Client: How can a binder cover an oily patch ringed by charged and polar side chains? That is the problem at this site on a Haemophilus acetyltransferase, and I have a 91-residue minibinder to start from.

Target sequence: MCNKKTISLNELIENLGIEETQRFLTFFQCSRNPDVEKFLVQKAIRFEQASAASTHLILNENGQILAYYALSFKEIRIEASKTLWKKLSGGLGAGNILKVFLIGQIAKNEAISNNPINLSTILDDIYQQIYLAKRSVGGRVIVLECEDHPNLISHYQKHGFQLLQTVEDENQLKTMFIVPAFK

Starting binder: MKKFTYEEVINLLMKVFSKYTSGVARVEMGLQVNRLEEELEDKEFDPEEAIELVEELLREVMRRAARRGKYDILSEEDVDRILRELKERLR

The two are predicted to dock like this:
């Protein structure tokens, strides 16, 4: 069992300062998805300081990054049956605009040999963070946006995510949602 | 005389260190371990040398945190506890 710990990027900045934090983030690698690597290494500190996203790092016992994710909020316009709308909105609200928690970034570190972390572990960690947030501001639905790739969609479906029809035009990404049980 | 590689000393250090420290402390220690790796990766340490290395790493993490005004990252009590346990394991 990995003795992992999760820290926020803000906590790291506050304790190590920007320069050492920046150096630490350069140890993350994700050649299979350069945009995810670029976000952490080049953008995440700026987004954290602006409170535009909240980035979290899952560390092994040696202080190395196993995985990271970035969380934020957004509004999405959905096309949903009456039944699905009630499930997603909690039976309240009007129209078809839904306020959701967004998993904006999620990635495993390729720089770690035999990295043991899996999607289930990362998602459990995300759900713990969102549970804390919802206690202060409410919220039910978690979404992610992924490429329209059958294997990737199936992978998230195996973890309880479902496709969600949105009204967004020009969006080349598929929106998937989950309403996790927080009890 | 029993000898340890750098990797073996660091693995033992981090096993004990992580029991008593925050994730931020792990990051700082990992940075210091990485900084020394090129110099020390091919060296061997007897138990006394291994303890000296571990103490220097612990003190460096503490000193760096103190320069930033962060005294709760690694306390003297934490250092003492970690060193006592490591001395037993490196005998």

Consultant: Every structure and outcome here is a computed prediction, with no binding measurement behind it. The binder's second helix sets V27 against target L12, L16, F24 and L59. Around that patch, binder R64 forms a salt bridge with target E20, and binder T21 makes a backbone hydrogen bond to target K5.

Client: Would the V27A, E37K variant bind less well than the starting design?

Consultant: No, it is predicted to bind better, and becomes the current lead. Alanine keeps only target F24 of valine's partners, while binder L31 gains target E20, R23 and F27. The smaller side chain may let the helix settle differently. Binder position 37 has no lasting contact either way, but neither mutation is tested alone.

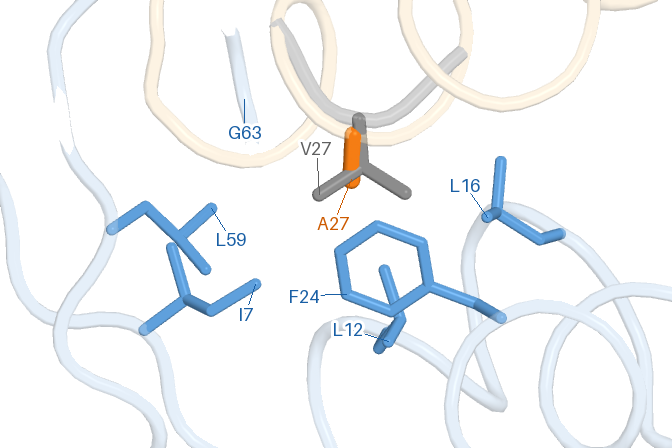
V27A near target L12, L16, F24 and L59, with the old side chain gray, the new one orange and target residues blue. These views use one predicted model apiece and draw its polar contacts as dashes; the text goes by what most predictions agree on, which may be fewer bonds.

Client: Is L31Y likely to hurt the interaction?

Consultant: Yes, the prediction is far worse. Binder L31 lies against target E20, R23, F24 and F27, whereas the tyrosine variant cannot be placed reliably. Its larger ring may not fit, though no contacts confirm that.

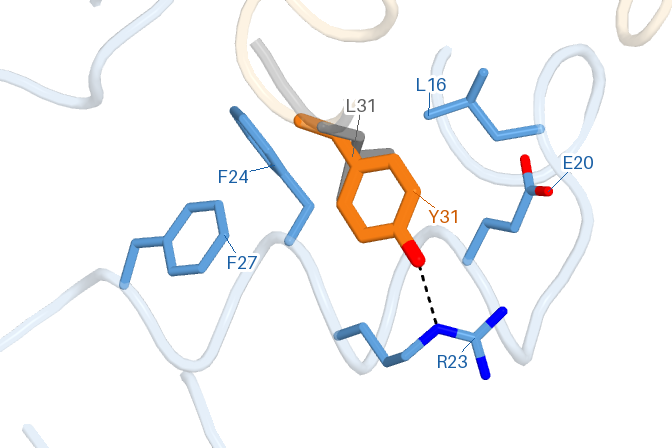
L31Y beside target E20, R23, F24 and F27.

Client: Tell me what M14L with A27S does to affinity.

Consultant: It lowers predicted affinity sharply. Binder M14, in the first helix, touches target N62, and binder A27 touches target F24. The variant has no dependable docked arrangement. Burying serine's hydroxyl could be costly, but the leucine may contribute too.

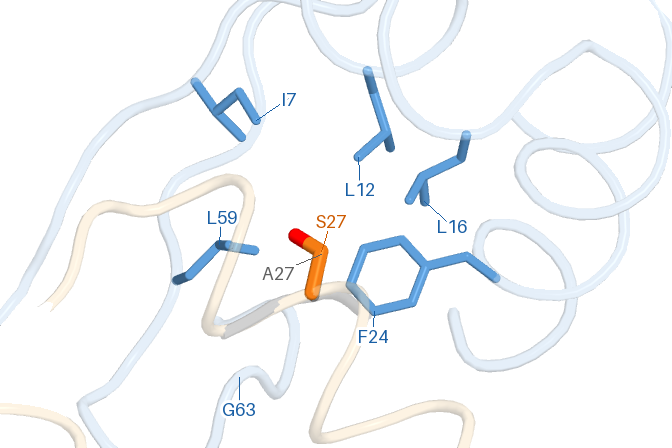
A27S among target L12, L16, F24 and L59.

Client: Give a verdict on G30F: tighter, looser or the same?

Consultant: Tighter, as modelled, so it joins the current lead. This second-helix glycine only grazes target N62, while phenylalanine reaches target F24, F27, G63 and Q64. The ring probably fills vacant space beside two aromatic side chains, outweighing binder L31's lost contact with target F27.

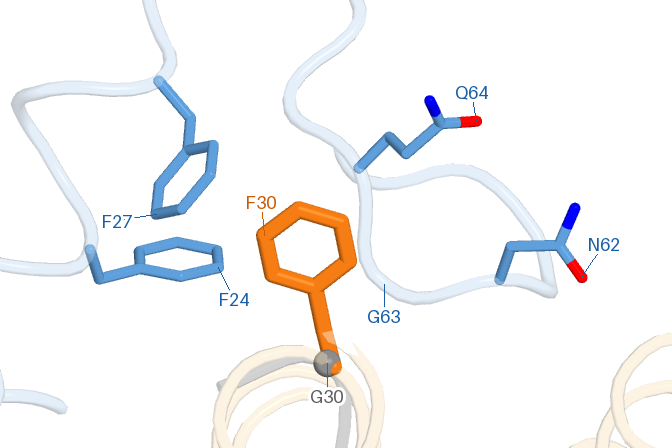
G30F with target F24, F27, G63 and Q64.

Client: I need a binder at least as good as the current lead. Does I10V with R26F clear that bar?

Consultant: No, it is predicted to fall far short. Binder R26, early in the second helix, hydrogen-bonds to target N3 and N60. Phenylalanine rests against target K5, E61 and G63 but cannot make those bonds. Binder position 10 stays off the interface, though shortening it could affect the fold.

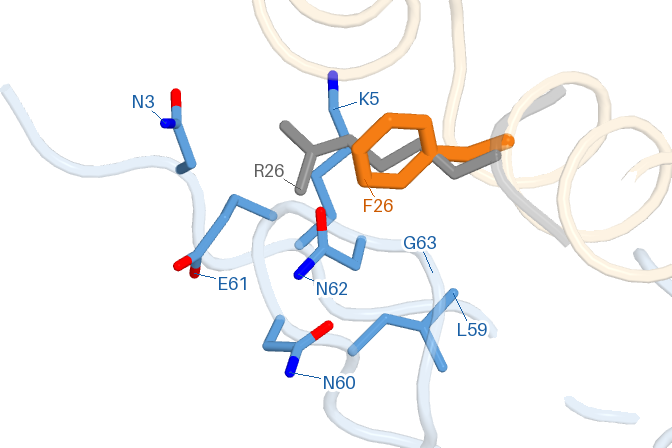
R26F near target N3, K5, N60, E61 and G63.

Client: Give me a call on G23A: keep, cut or indifferent?

Consultant: Indifferent; computed binding is flat, so glycine stays. The added methyl turns glancing contact with target K5 and I7 into packing, and binder V24 also reaches target I7, without evident benefit.

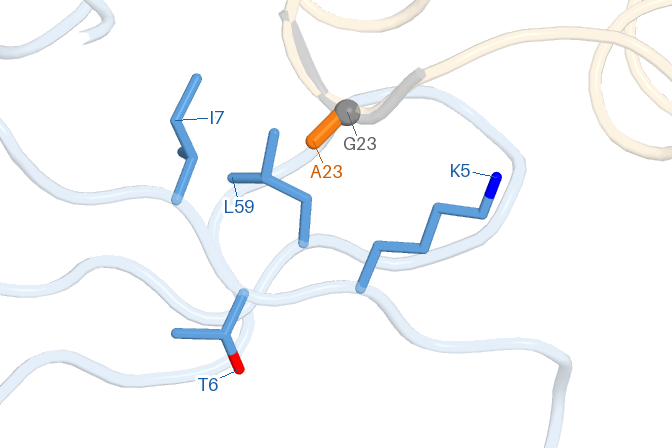
G23A beside target K5, I7 and L59.

Client: Would M14I with K70D bind less well than the current lead?

Consultant: Yes, much less well in the prediction. Binder I14 keeps target N62 and adds E61. In the binder's loop, however, D70 scarcely reaches target N15, which lysine lay against, and I73 loses it too. Binder R26 also drops a hydrogen bond to target N3. The loosened loop is a plausible cause, but is not isolated.

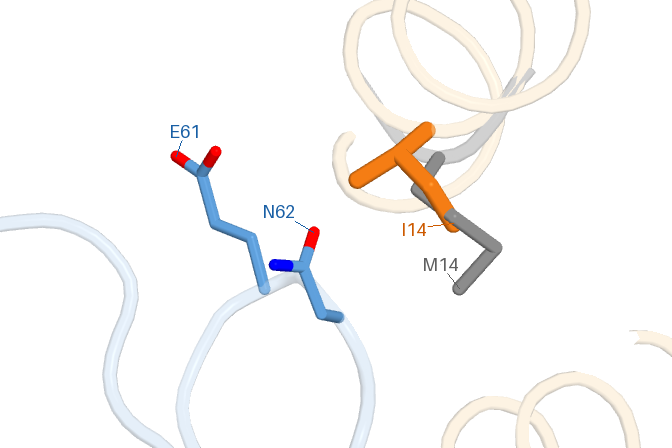
M14I next to target E61 and N62.

Client: Is L31Y together with I73V likely to hurt?

Consultant: Yes, it is expected to hurt badly. Binder Y31 retains target E20 and R23 but loses F24, and the shorter binder V73 only brushes target N15. Binder R35 loses its salt bridge to target E20, and binder R68 its hydrogen bond to target N15. Both tyrosine rounds suggest that leucine fits better.

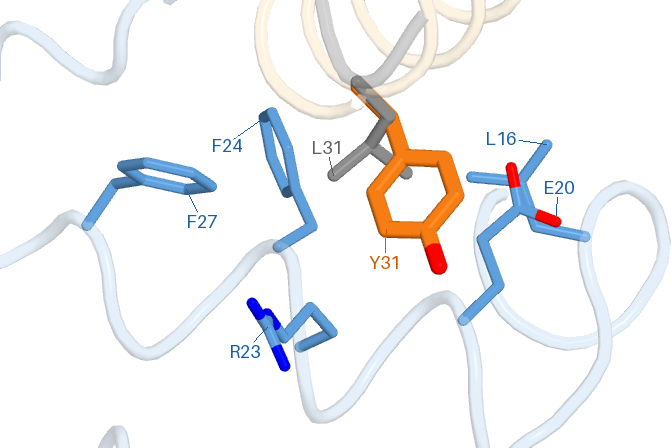
L31Y with target E20, R23 and F24.

Client: What does S18G with F30I do to affinity?

Consultant: Modelled affinity drops steeply. Of the ring's four partners, binder I30 keeps only target F24. In the first helix, glycine gives up serine's hydrogen bond to target N3 and most of its contact with target E61. Either loss could matter.

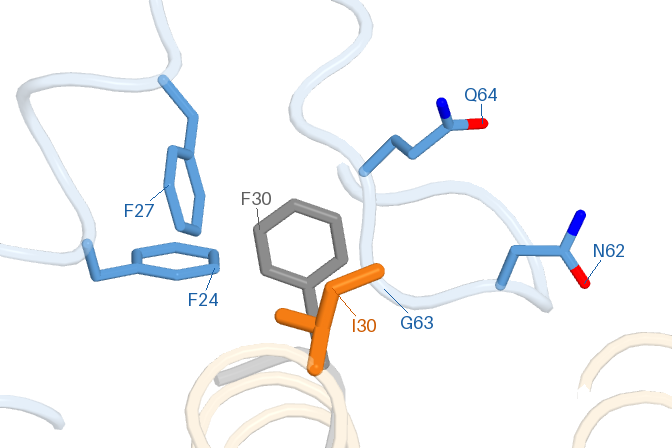
F30I near target F24, F27, G63 and Q64.

Client: Your verdict on R26I with E28A: tighter, looser or the same?

Consultant: Predicted tighter, and both mutations enter the current lead. Binder I26 touches just target K5, giving up arginine's hydrogen bonds but removing a positive charge near that lysine. On the same helix, A28 largely lets go of target L16 but removes a negative charge near target E20. Binder S18 gains a backbone hydrogen bond to target K5. Reduced repulsion may help, yet R26F also removed the positive charge, so side-chain shape or the accompanying mutations probably matter.

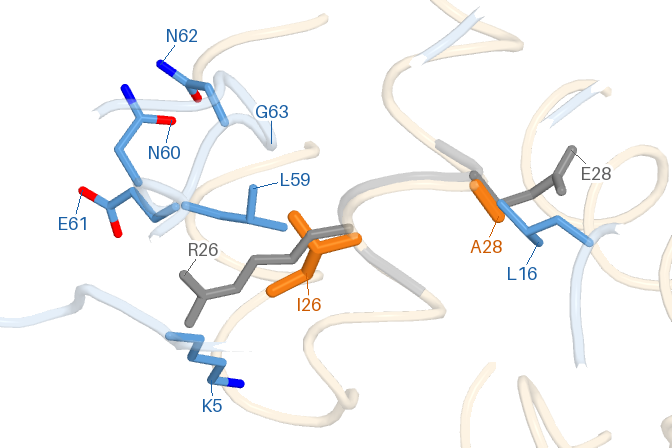
R26I and E28A with target K5, L16, N60 and E61.

Client: Is the M14F variant at least as good as the current lead?

Consultant: Yes, it is predicted to match it, though methionine stays. The ring adds target E61 to the existing N62 contact; this polar loop may offer little reward for extra hydrophobic surface.

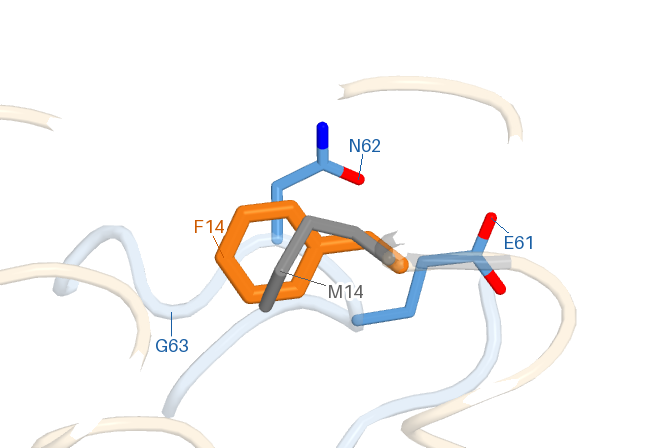
M14F beside target E61, N62 and G63.

Client: Keep, cut or indifferent on N34W?

Consultant: Indifferent; modelled binding hardly moves. Binder N34, on the second helix, hydrogen-bonds to target R23 and touches F27. Tryptophan lies against both, but that bond goes, as does binder L31's backbone bond to target R23. The trade seems even, and asparagine remains.

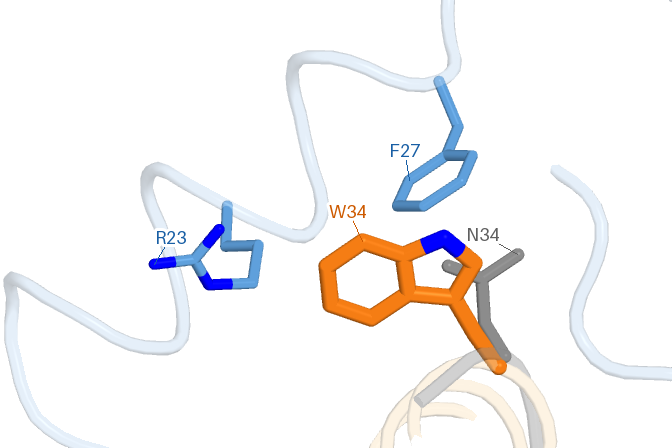
N34W with target R23 and F27.

Client: Would N34Q bind less well?

Consultant: No, about as well by prediction, and it is not adopted. Glutamine keeps target F27 without the hydrogen bond to target R23, suggesting that bond is dispensable.

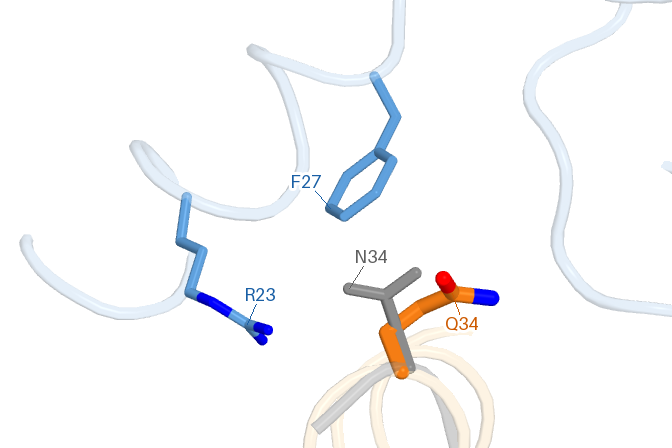
N34Q with target R23 and F27.

Client: Is L12K with E41K likely to hurt the interaction?

Consultant: No, it is expected to stay about the same, so the current lead stands. These binder positions, in the first and second helices, have no persistent target contact before or after. Binder K70 gains a salt bridge to target E14, to no apparent advantage.

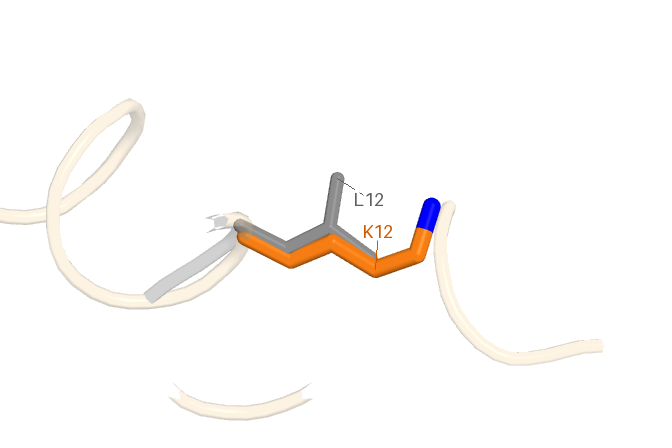
L12K, with no target residue close enough to draw.

Client: Tell me what G23A with N34Q does to affinity.

Consultant: It leaves computed affinity about unchanged, and neither mutation is retained. Alanine again meets target K5 and I7, while glutamine keeps target F27 and loses the bond to R23. They are as neutral together as apart.

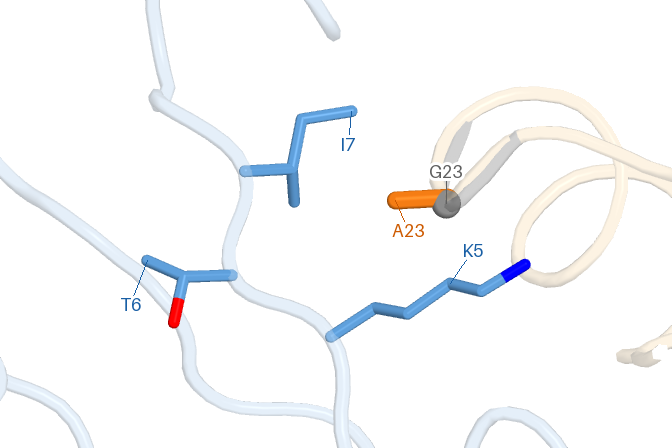
G23A near target K5, T6 and I7.

Client: And F30V with R35W: tighter, looser or the same?

Consultant: Looser, as modelled. Binder V30 holds target F24, F27 and G63 but loses Q64. Further along the helix, tryptophan forfeits arginine's salt bridge to target E20 and finds no stable partner. This round cannot separate the two costs.

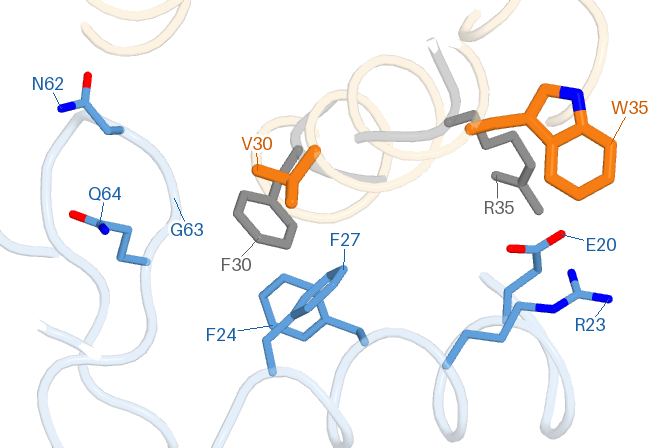
F30V and R35W with target E20, R23, F24, F27 and Q64.

Client: Which design is best overall?

Consultant: The one carrying R26I, V27A, E28A, G30F and E37K. It is predicted to bind far better than the start, with a confidently modelled interface.

Final binder: MKKFTYEEVINLLMKVFSKYTSGVAIAAMFLQVNRLKEELEDKEFDPEEAIELVEELLREVMRRAARRGKYDILSEEDVDRILRELKERLR

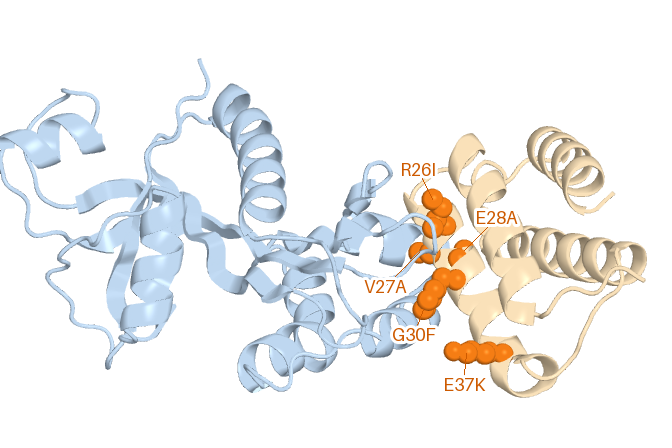
The whole final complex, with the target pale blue, the binder pale orange and side chains that differ from the start as orange spheres.

Client: So what does this target want from a binder?

Consultant: The predictions favor a fitted hydrophobic group around target F24 and F27: a small alanine at binder position 27, phenylalanine at 30 and leucine at 31. Only phenylalanine's gain is shown by a single mutation. They also favor binder I26 and A28 as a pair, with no like charges facing target K5 and E20. At the rim, the best design keeps binder S18 and T21 bonded to target K5, binder R35 and R64 paired with target E20, and binder R68, K70 and I73 against target N15.

The predictions argue against tyrosine at binder position 31. From paired mutations only, they also caution against serine at 27, phenylalanine at 26, smaller branched residues at 30 and stripping those rim contacts. Extra packing at binder positions 14, 23 and 34 is tolerated but brings no predicted gain.